# Shaping a nanobody against a Myida globin

The target is a globin from Myida: MPADSRPEVEAPCASTGLLASQKVVIATSWAVMMENPTENGVEMFVRLFKNYPDVQGHFAKLSTLSVEELKRSPVLIAHAQKALAAINHLVDSLDEPGELVASIQNLAQDHQHRGVTSDDFKIVLSTLQSHLAHVLKDRYDDVTATAWKQCCDVIWSVVDADMNKNS

The starting nanobody, numbered sequentially along its chain: EVQLVESGGGLVQPGGSLRLSCAASGFTFDKYDFAWFRQAPGKEREFVAESGRNGKKYYGASVVGRFTMSRDDSKNTVYLQMNSLRAEDTAVYYCAAGEDDDDWLWPEYWGQGTLVTVSS

A model of the two together, with the target as the first chain:
Amino acid sequence: MPADSRPEVEAPCASTGLLASQKVVIATSWAVMMENPTENGVEMFVRLFKNYPDVQGHFAKLSTLSVEELKRSPVLIAHAQKALAAINHLVDSLDEPGELVASIQNLAQDHQHRGVTSDDFKIVLSTLQSHLAHVLKDRYDDVTATAWKQCCDVIWSVVDADMNKNS
Amino acid sequence: EVQLVESGGGLVQPGGSLRLSCAASGFTFDKYDFAWFRQAPGKEREFVAESGRNGKKYYGASVVGRFTMSRDDSKNTVYLQMNSLRAEDTAVYYCAAGEDDDDWLWPEYWGQGTLVTVSS
């Protein structure tokens, strides 16, 4: 601070806590996910539903499907592809703080219209981190995990602020 | 009742441009989110672009910077401007939509598709 002289100063790396090295680690680890984006997107949602079955109920067309049916569901596949594209855009925007914040706020508002809460976002972001750990195995070291935790915390804080701004 | 009808597909040379249209009817247009998908022969369907009610757009990695999605609420029409076309953009392009309801899942409505062929 003379943080005192900058009450609402946009300092993305300073305000988010992401170092340039962390942004590189996020981008390189994310690229592994994007080698098989459909498979990883679907597996991420399967992991979400397995660990949080109540969340599956909010996807009405998927709510009675087994794991094997989910993996072949054209509706889930399409949704997962869209979700991965949205996350990819956030990763690509890490060096563009205005675009990053605006994109997160847009995601929050899109999902809020459908009844998604900031707590639901936290569950999804936690599931993303768990899935990254699964996919990357030994490559998901402490440096990578810390970078993703910080990144997801920033995403959640922007979502939470946006969803509660006009209370 | 809900209908999505794509048009504007055709044959184009590499480096060329095409604009796809998706005419929507049978619902209140401004309550829907729209997306474009494509499917090349022998490949699984791939996400291309999405535009929500708030106007923010997302693009697939293979098309970002080359494709632009827009919507015209006065004509109940969604567009996909495709520039710098490549052979790998050859596919049937589908318009898709989802109503903004309590279901977290979309898209649930699909058009018939329009064929884009990029060939010299």

Every structure and outcome here is a computed prediction, untested by experiment.

## The CDR3 tryptophans and the CDR2 edge

Round 1 puts asparagine in place of the binder's Trp104 and glutamate in place of Trp106. The result is a large loss in predicted binding relative to the starting design, our first baseline.

Trp104 normally lies against the target's Val55, His58, Phe59, Arg114, Val116 and Asp120, while Trp106 rests on target Lys82 and Arg114. The variant has no reliable placement on the globin. Small polar groups probably cannot replace these broad rings, though the round cannot divide the blame.

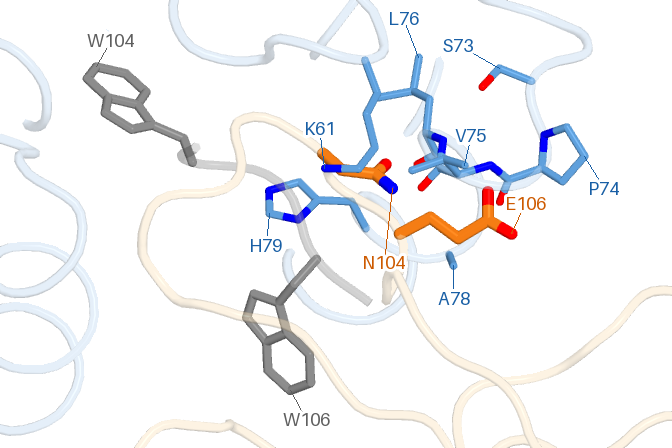
Asparagine in place of Trp104 and glutamate in place of Trp106, overlaid on the earlier pose, with old side chains gray, new ones orange and target residues, including Val75, Ala78 and His79, blue. The close-ups each come from a single predicted structure, whose polar contacts are dashed; the description keeps to bonds found in a majority of the models.

In round 2, with asparagine in place of the binder's Lys56, predicted binding gets much better. The lysine forms a salt bridge with target Glu99 and touches Ser103 and Asn106. Asparagine instead hydrogen-bonds to target Asn106 and Asp110. A short amide that both donates and accepts hydrogen bonds may suit this polar patch better than a long, flexible cation. Asn56 joins the baseline.

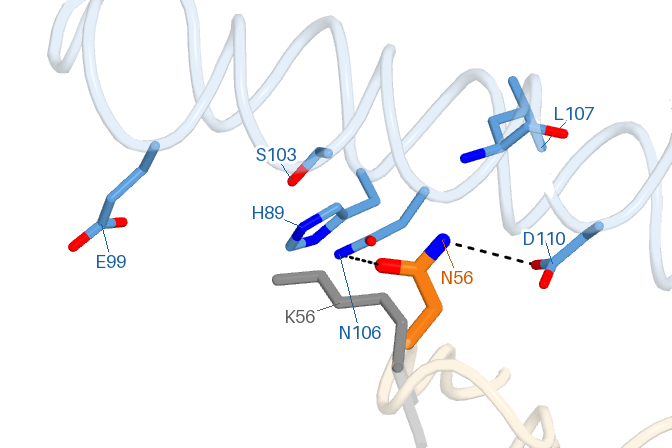
Asparagine in place of Lys56, near target Glu99, Ser103, Asn106 and Asp110.

Round 3 tries arginine in place of the binder's Trp106, which seems to hurt predicted binding badly. The tryptophan lies against target Lys82 and Arg114, and without it no dependable complex emerges. Arginine probably loses the ring's packing while adding positive charge beside two positive neighbors.

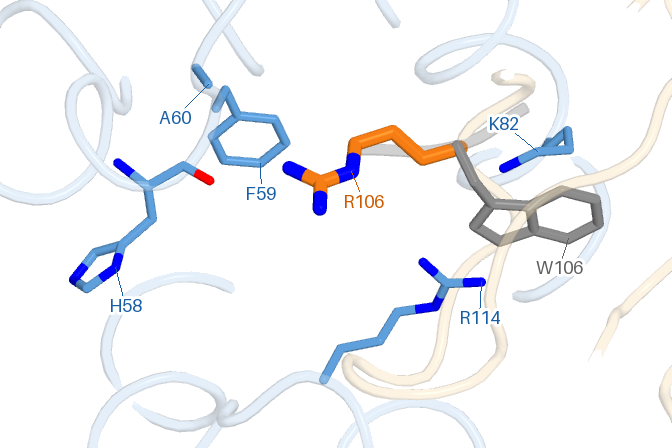
Arginine in place of Trp106, overlaid on the earlier pose near target Lys82 and Arg114.

As for round 4, glutamine in place of Trp106, the nanobody is expected to bind far worse. Again, its position on the target is uncertain. Glutamine is neutral, so repulsion cannot explain both swaps. The likelier common cause is losing the flat aromatic face, a natural partner for lysine and arginine side chains.

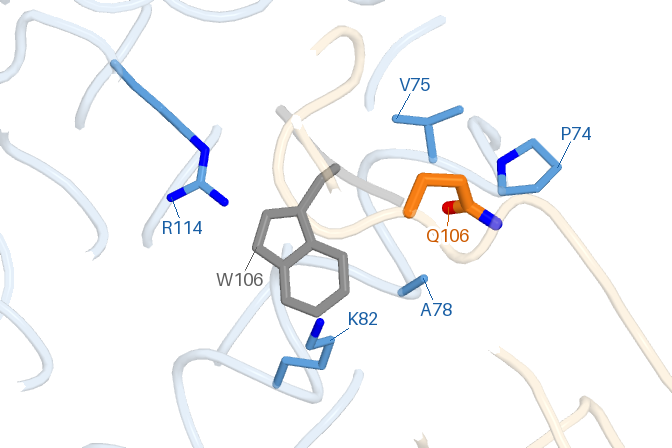
Glutamine in place of Trp106, with target Val75, Ala78, Lys82 and Arg114.

## Around the target's His113, Arg114 and Lys61

Round 5, aspartate in place of the binder's Arg53, leads to a loss in predicted affinity. The swap removes a positive charge near target Arg114 and adds a hydrogen bond to target His113. Elsewhere, binder Glu108 gains a salt bridge to target Lys61, while binder Phe47 stops resting against target Gln81. These mostly favorable-looking changes do not explain the loss.

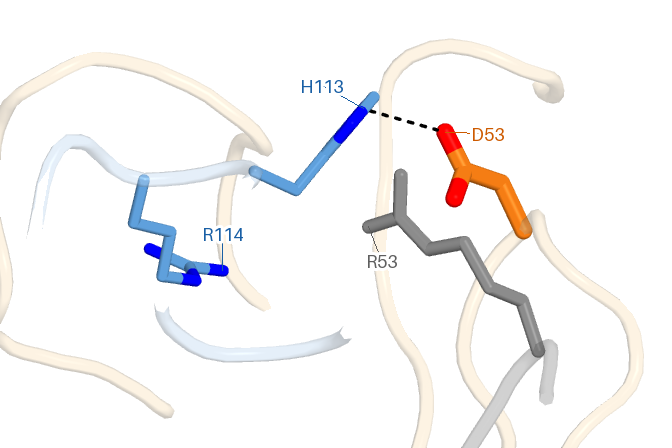
Aspartate in place of Arg53, beside target His113 and Arg114.

Round 6 examines tyrosine in place of both Asp33 and Asp100 on the binder, and predicted binding falls far below the baseline. Asp33 ordinarily forms a salt bridge with target Arg114, and Asp100 touches target His113. The variant cannot be placed with confidence. The missing charge pair or the added bulk could be responsible.

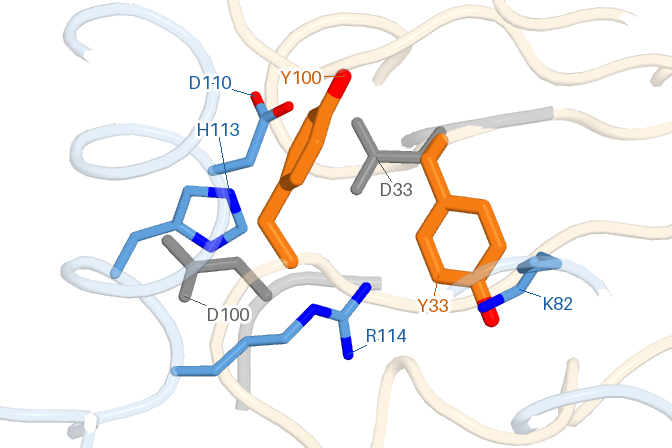
Tyrosines in place of Asp33 and Asp100, overlaid on the earlier pose near target Asp110, His113 and Arg114.

When it comes to round 7, valine in place of both Asp100 and Leu105 on the binder, modelled binding gets better. Val100 leans on target Arg114 rather than His113. Val105 keeps leucine's contacts with target Phe59, Leu62, Val75 and His79, and adds packing and a backbone hydrogen bond with Lys61.

Binder Asp103 also gains a hydrogen bond to that lysine's backbone, and binder Tyr58 gains one to target Asp110. The shorter side chain at 105 may let the loop settle closer, but neither swap can claim the credit alone. Both enter the baseline.

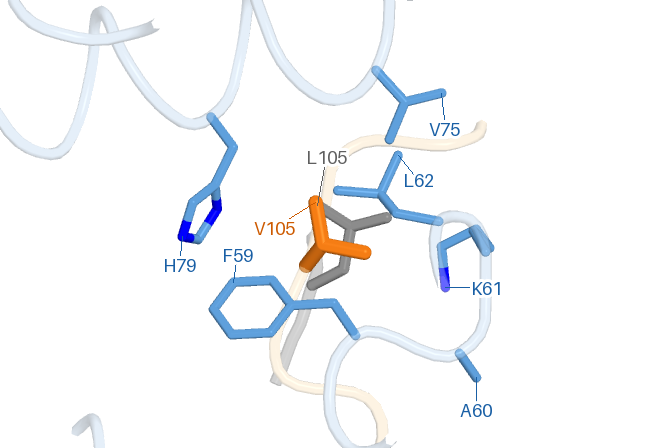
Valine in place of Leu105, among target Phe59, Lys61, Leu62, Val75 and His79.

Round 8 brings tyrosine in place of the binder's Val100 and serine in place of Asp102, which seems to hurt predicted binding. Position 100 moves from target Arg114 to His113, and position 102, already peripheral, holds no lasting contact. Binder Asp101 loses its salt bridge to Arg114, and binder Tyr58 its hydrogen bond to target Asp110. These indirect losses may outweigh new contacts with target Gln81 and His89.

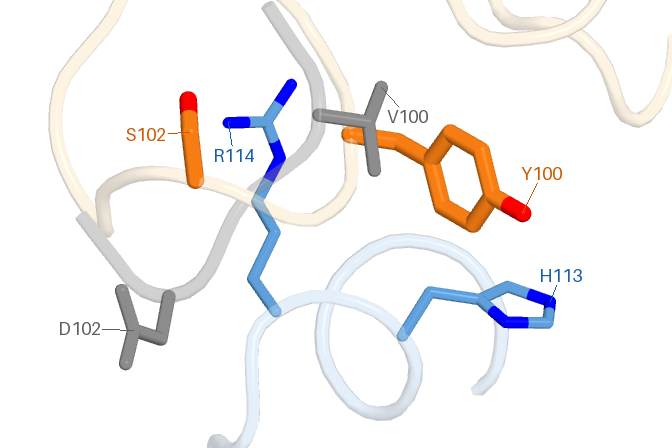
Tyrosine in place of Val100 and serine in place of Asp102, with target His113 and Arg114.

With arginine in place of Tyr59 and glutamine in place of Glu99 in round 9, the binder ends up with weaker predicted binding. Position 59 still only grazes target Ala85, and position 99 keeps its backbone hydrogen bond to target Arg114, so the local contacts explain little. The cost may lie at target Asp110, which loses its bond to binder Tyr58 and now has the like-charged binder Glu50 nearby.

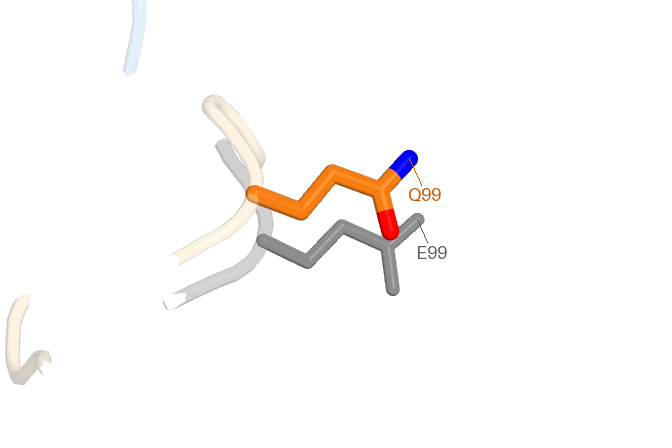
Glutamine in place of the binder's Glu99, with no target residue close enough to draw.

Round 10, valine in place of the binder's Glu99 and proline in place of Asp102, gives a large drop in predicted affinity. The backbone bond from position 99 to target Arg114 survives, and position 102 stays marginal. Farther away, binder Asn56 and Tyr58 both lose their hydrogen bonds to target Asp110. Valine and proline restrict the backbone, which might alter how the nanobody sits.

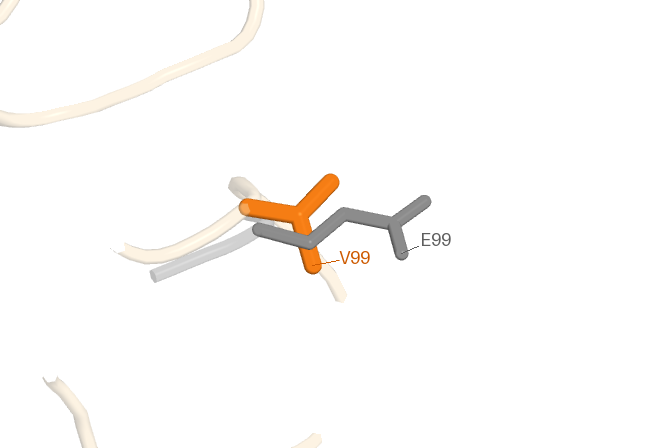
Valine in place of the binder's Glu99, with no target residue near enough to show.

Round 11 tests arginine in place of the binder's Asp33 and phenylalanine in place of Tyr59, and the result is a large loss in computed binding. No trustworthy arrangement of the pair emerges. Tyr59 hardly reaches target Ala85, so suspicion falls on position 33, where a salt-bridge partner for target Arg114 becomes a like charge. That fits round 6, though neither round isolates Asp33.

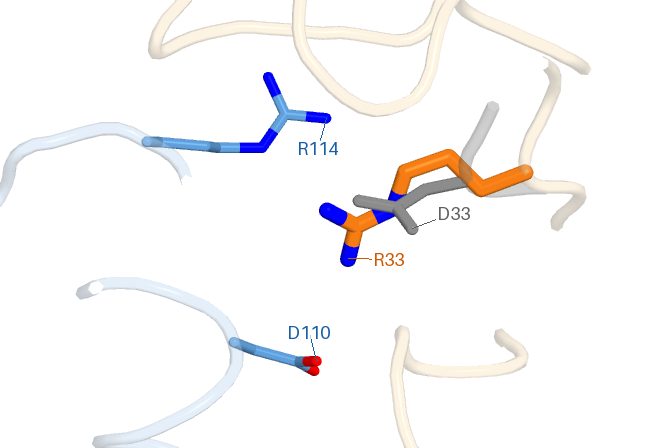
Arginine in place of Asp33, near target Asp110 and Arg114.

## The middle of CDR3

In round 12, with tyrosine in place of the binder's Trp104 and glutamine in place of Trp106, predicted binding gets much worse. The baseline's rings span target residues including Phe59, Lys82 and Arg114, whereas the variant finds no convincing fit. Glutamine at 106 is already damaging alone in round 4, so whether tyrosine could serve at 104 remains open.

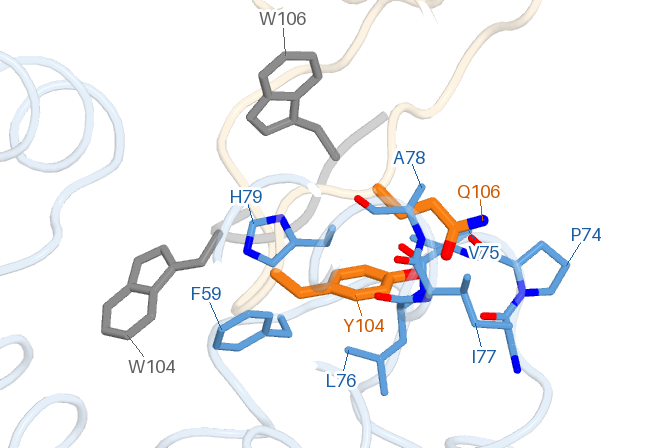
Tyrosine in place of Trp104 and glutamine in place of Trp106, overlaid on the earlier pose near target Phe59, Val75 and His79.

Round 13 pairs tryptophan in place of the binder's Asp102 with phenylalanine in place of Asp103, and appears to hurt modelled binding severely. Asp102 only brushes the target, but Asp103 hydrogen-bonds to the backbone of target Ala60 and Lys61 and forms a salt bridge with that lysine. Phenylalanine's side chain can do neither, which may be why the variant has no clear binding position.

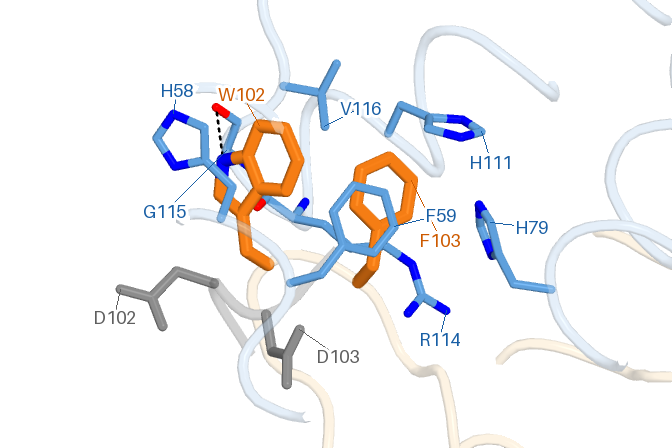
Tryptophan in place of Asp102 and phenylalanine in place of Asp103, near target His58, Phe59 and Arg114.

As for round 14, tyrosine in place of Asp103 alone, the nanobody is expected to bind far worse. Its placement is again unreliable, and this time a single swap is responsible. A compact carboxylate seems to fit the target's Ala60 and Lys61 in a way that a bulky ring cannot, even with a hydroxyl attached.

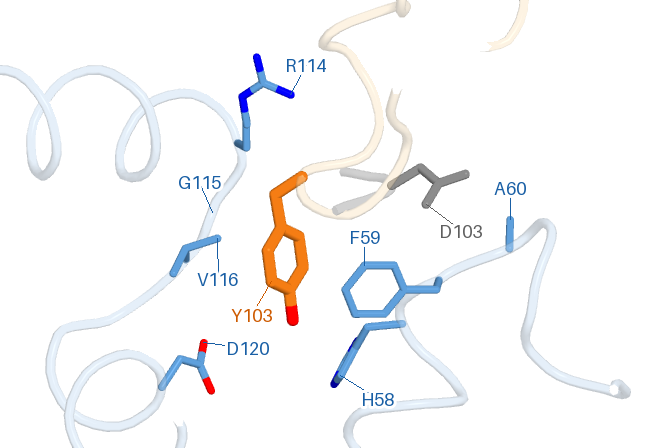
Tyrosine in place of Asp103, with target His58, Phe59, Ala60 and Arg114.

## The flanks of CDR3 and the CDR2 face

Round 15, glutamine in place of both Val100 and Pro107 on the binder, brings a steep loss in predicted affinity. Val100 rests on target Arg114 and Pro107 on target Ala78, while the glutamines merely skim the globin. Binder Asn56 also loses its hydrogen bond to target Asp110, and binder Glu99 its backbone bond to Arg114. Lost packing and a looser loop could both contribute.

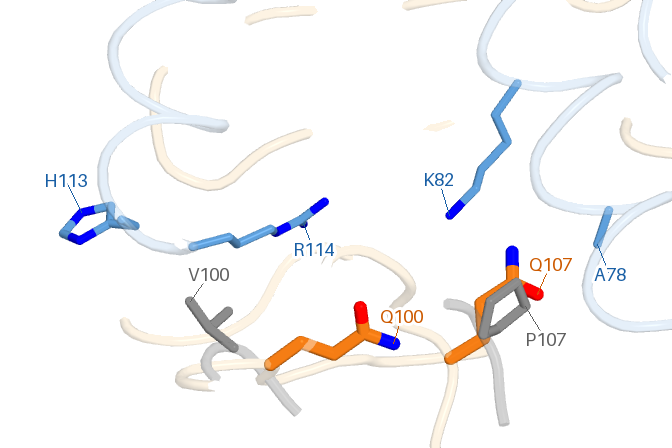
Glutamines in place of Val100 and Pro107, with target Ala78, Lys82, His113 and Arg114.

Round 16 examines lysine in place of the binder's Arg53 and leucine in place of Tyr58, and the result is a gain in predicted binding. Lys53 settles against target His113, where arginine has no consistent contact. Leu58 gives up tyrosine's contacts with target Leu107 and Asp110 to sit on Ala85 and Ala86, a plausible nonpolar match. Binder Phe47 also gains a backbone hydrogen bond to target Gln81. Either swap could drive the gain, and both join the baseline.

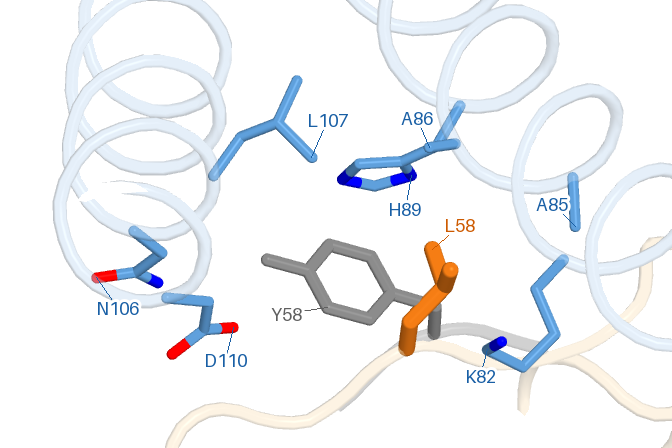
Leucine in place of Tyr58, near target Ala85, Ala86, Leu107 and Asp110.

When it comes to round 17, alanine in place of the binder's Gly98 and tyrosine in place of Asp101, predicted binding gets much worse. Position 98 loses its faint contact with target Arg114, and Tyr101 trades a salt bridge to that arginine for a glancing touch on target His113. The nanobody shifts, gaining contacts with target Pro74 and Val75 but losing framework contacts with Gln81 and Lys82. The missing bridge or a reshaped loop could be the cause.

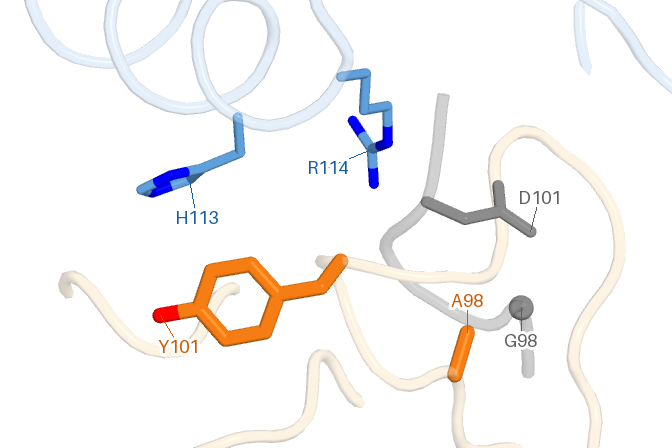
Alanine in place of Gly98 and tyrosine in place of Asp101, with target His113 and Arg114.

## The whole interface

The best design is the round 16 baseline, which carries Lys53, Asn56, Leu58, Val100 and Val105. It has a confidently modelled interface and is predicted to bind far better than the start.

Its sequence: EVQLVESGGGLVQPGGSLRLSCAASGFTFDKYDFAWFRQAPGKEREFVAESGKNGNKLYGASVVGRFTMSRDDSKNTVYLQMNSLRAEDTAVYYCAAGEVDDDWVWPEYWGQGTLVTVSS

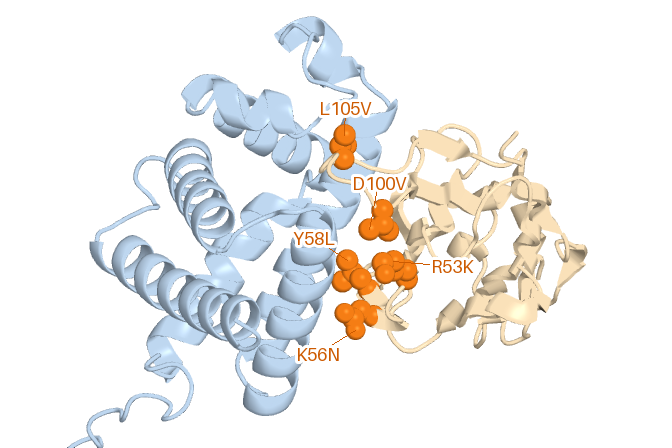
The final complex, with the target pale blue, the binder pale orange and side chains that differ from the start as orange spheres.

The predictions favor a binder that surrounds the target's Arg114 and Lys61 with acidic and aromatic partners. On the binder, Asp33 and Asp101 pair with the arginine, Asp103 and Glu108 pair with the lysine, and Trp104 and Trp106 supply broad rings for packing. Single swaps support keeping Asp103 and Trp106, while the case for Asp33, Asp101, Trp104 and Pro107 rests on paired swaps.

Around that core, they favor a short amide at binder position 56, facing target Asn106 and Asp110. Compact valines at binder positions 100 and 105 are favored as a pair, as are lysine at 53 and leucine at 58. They argue against polar replacements for the tryptophans, bulky rings or positive charge in place of the salt-bridging aspartates, and aspartate at 53. Even binder positions 99 and 102, whose side chains do little at the interface, call for care, since every pair of swaps involving them lowers predicted binding.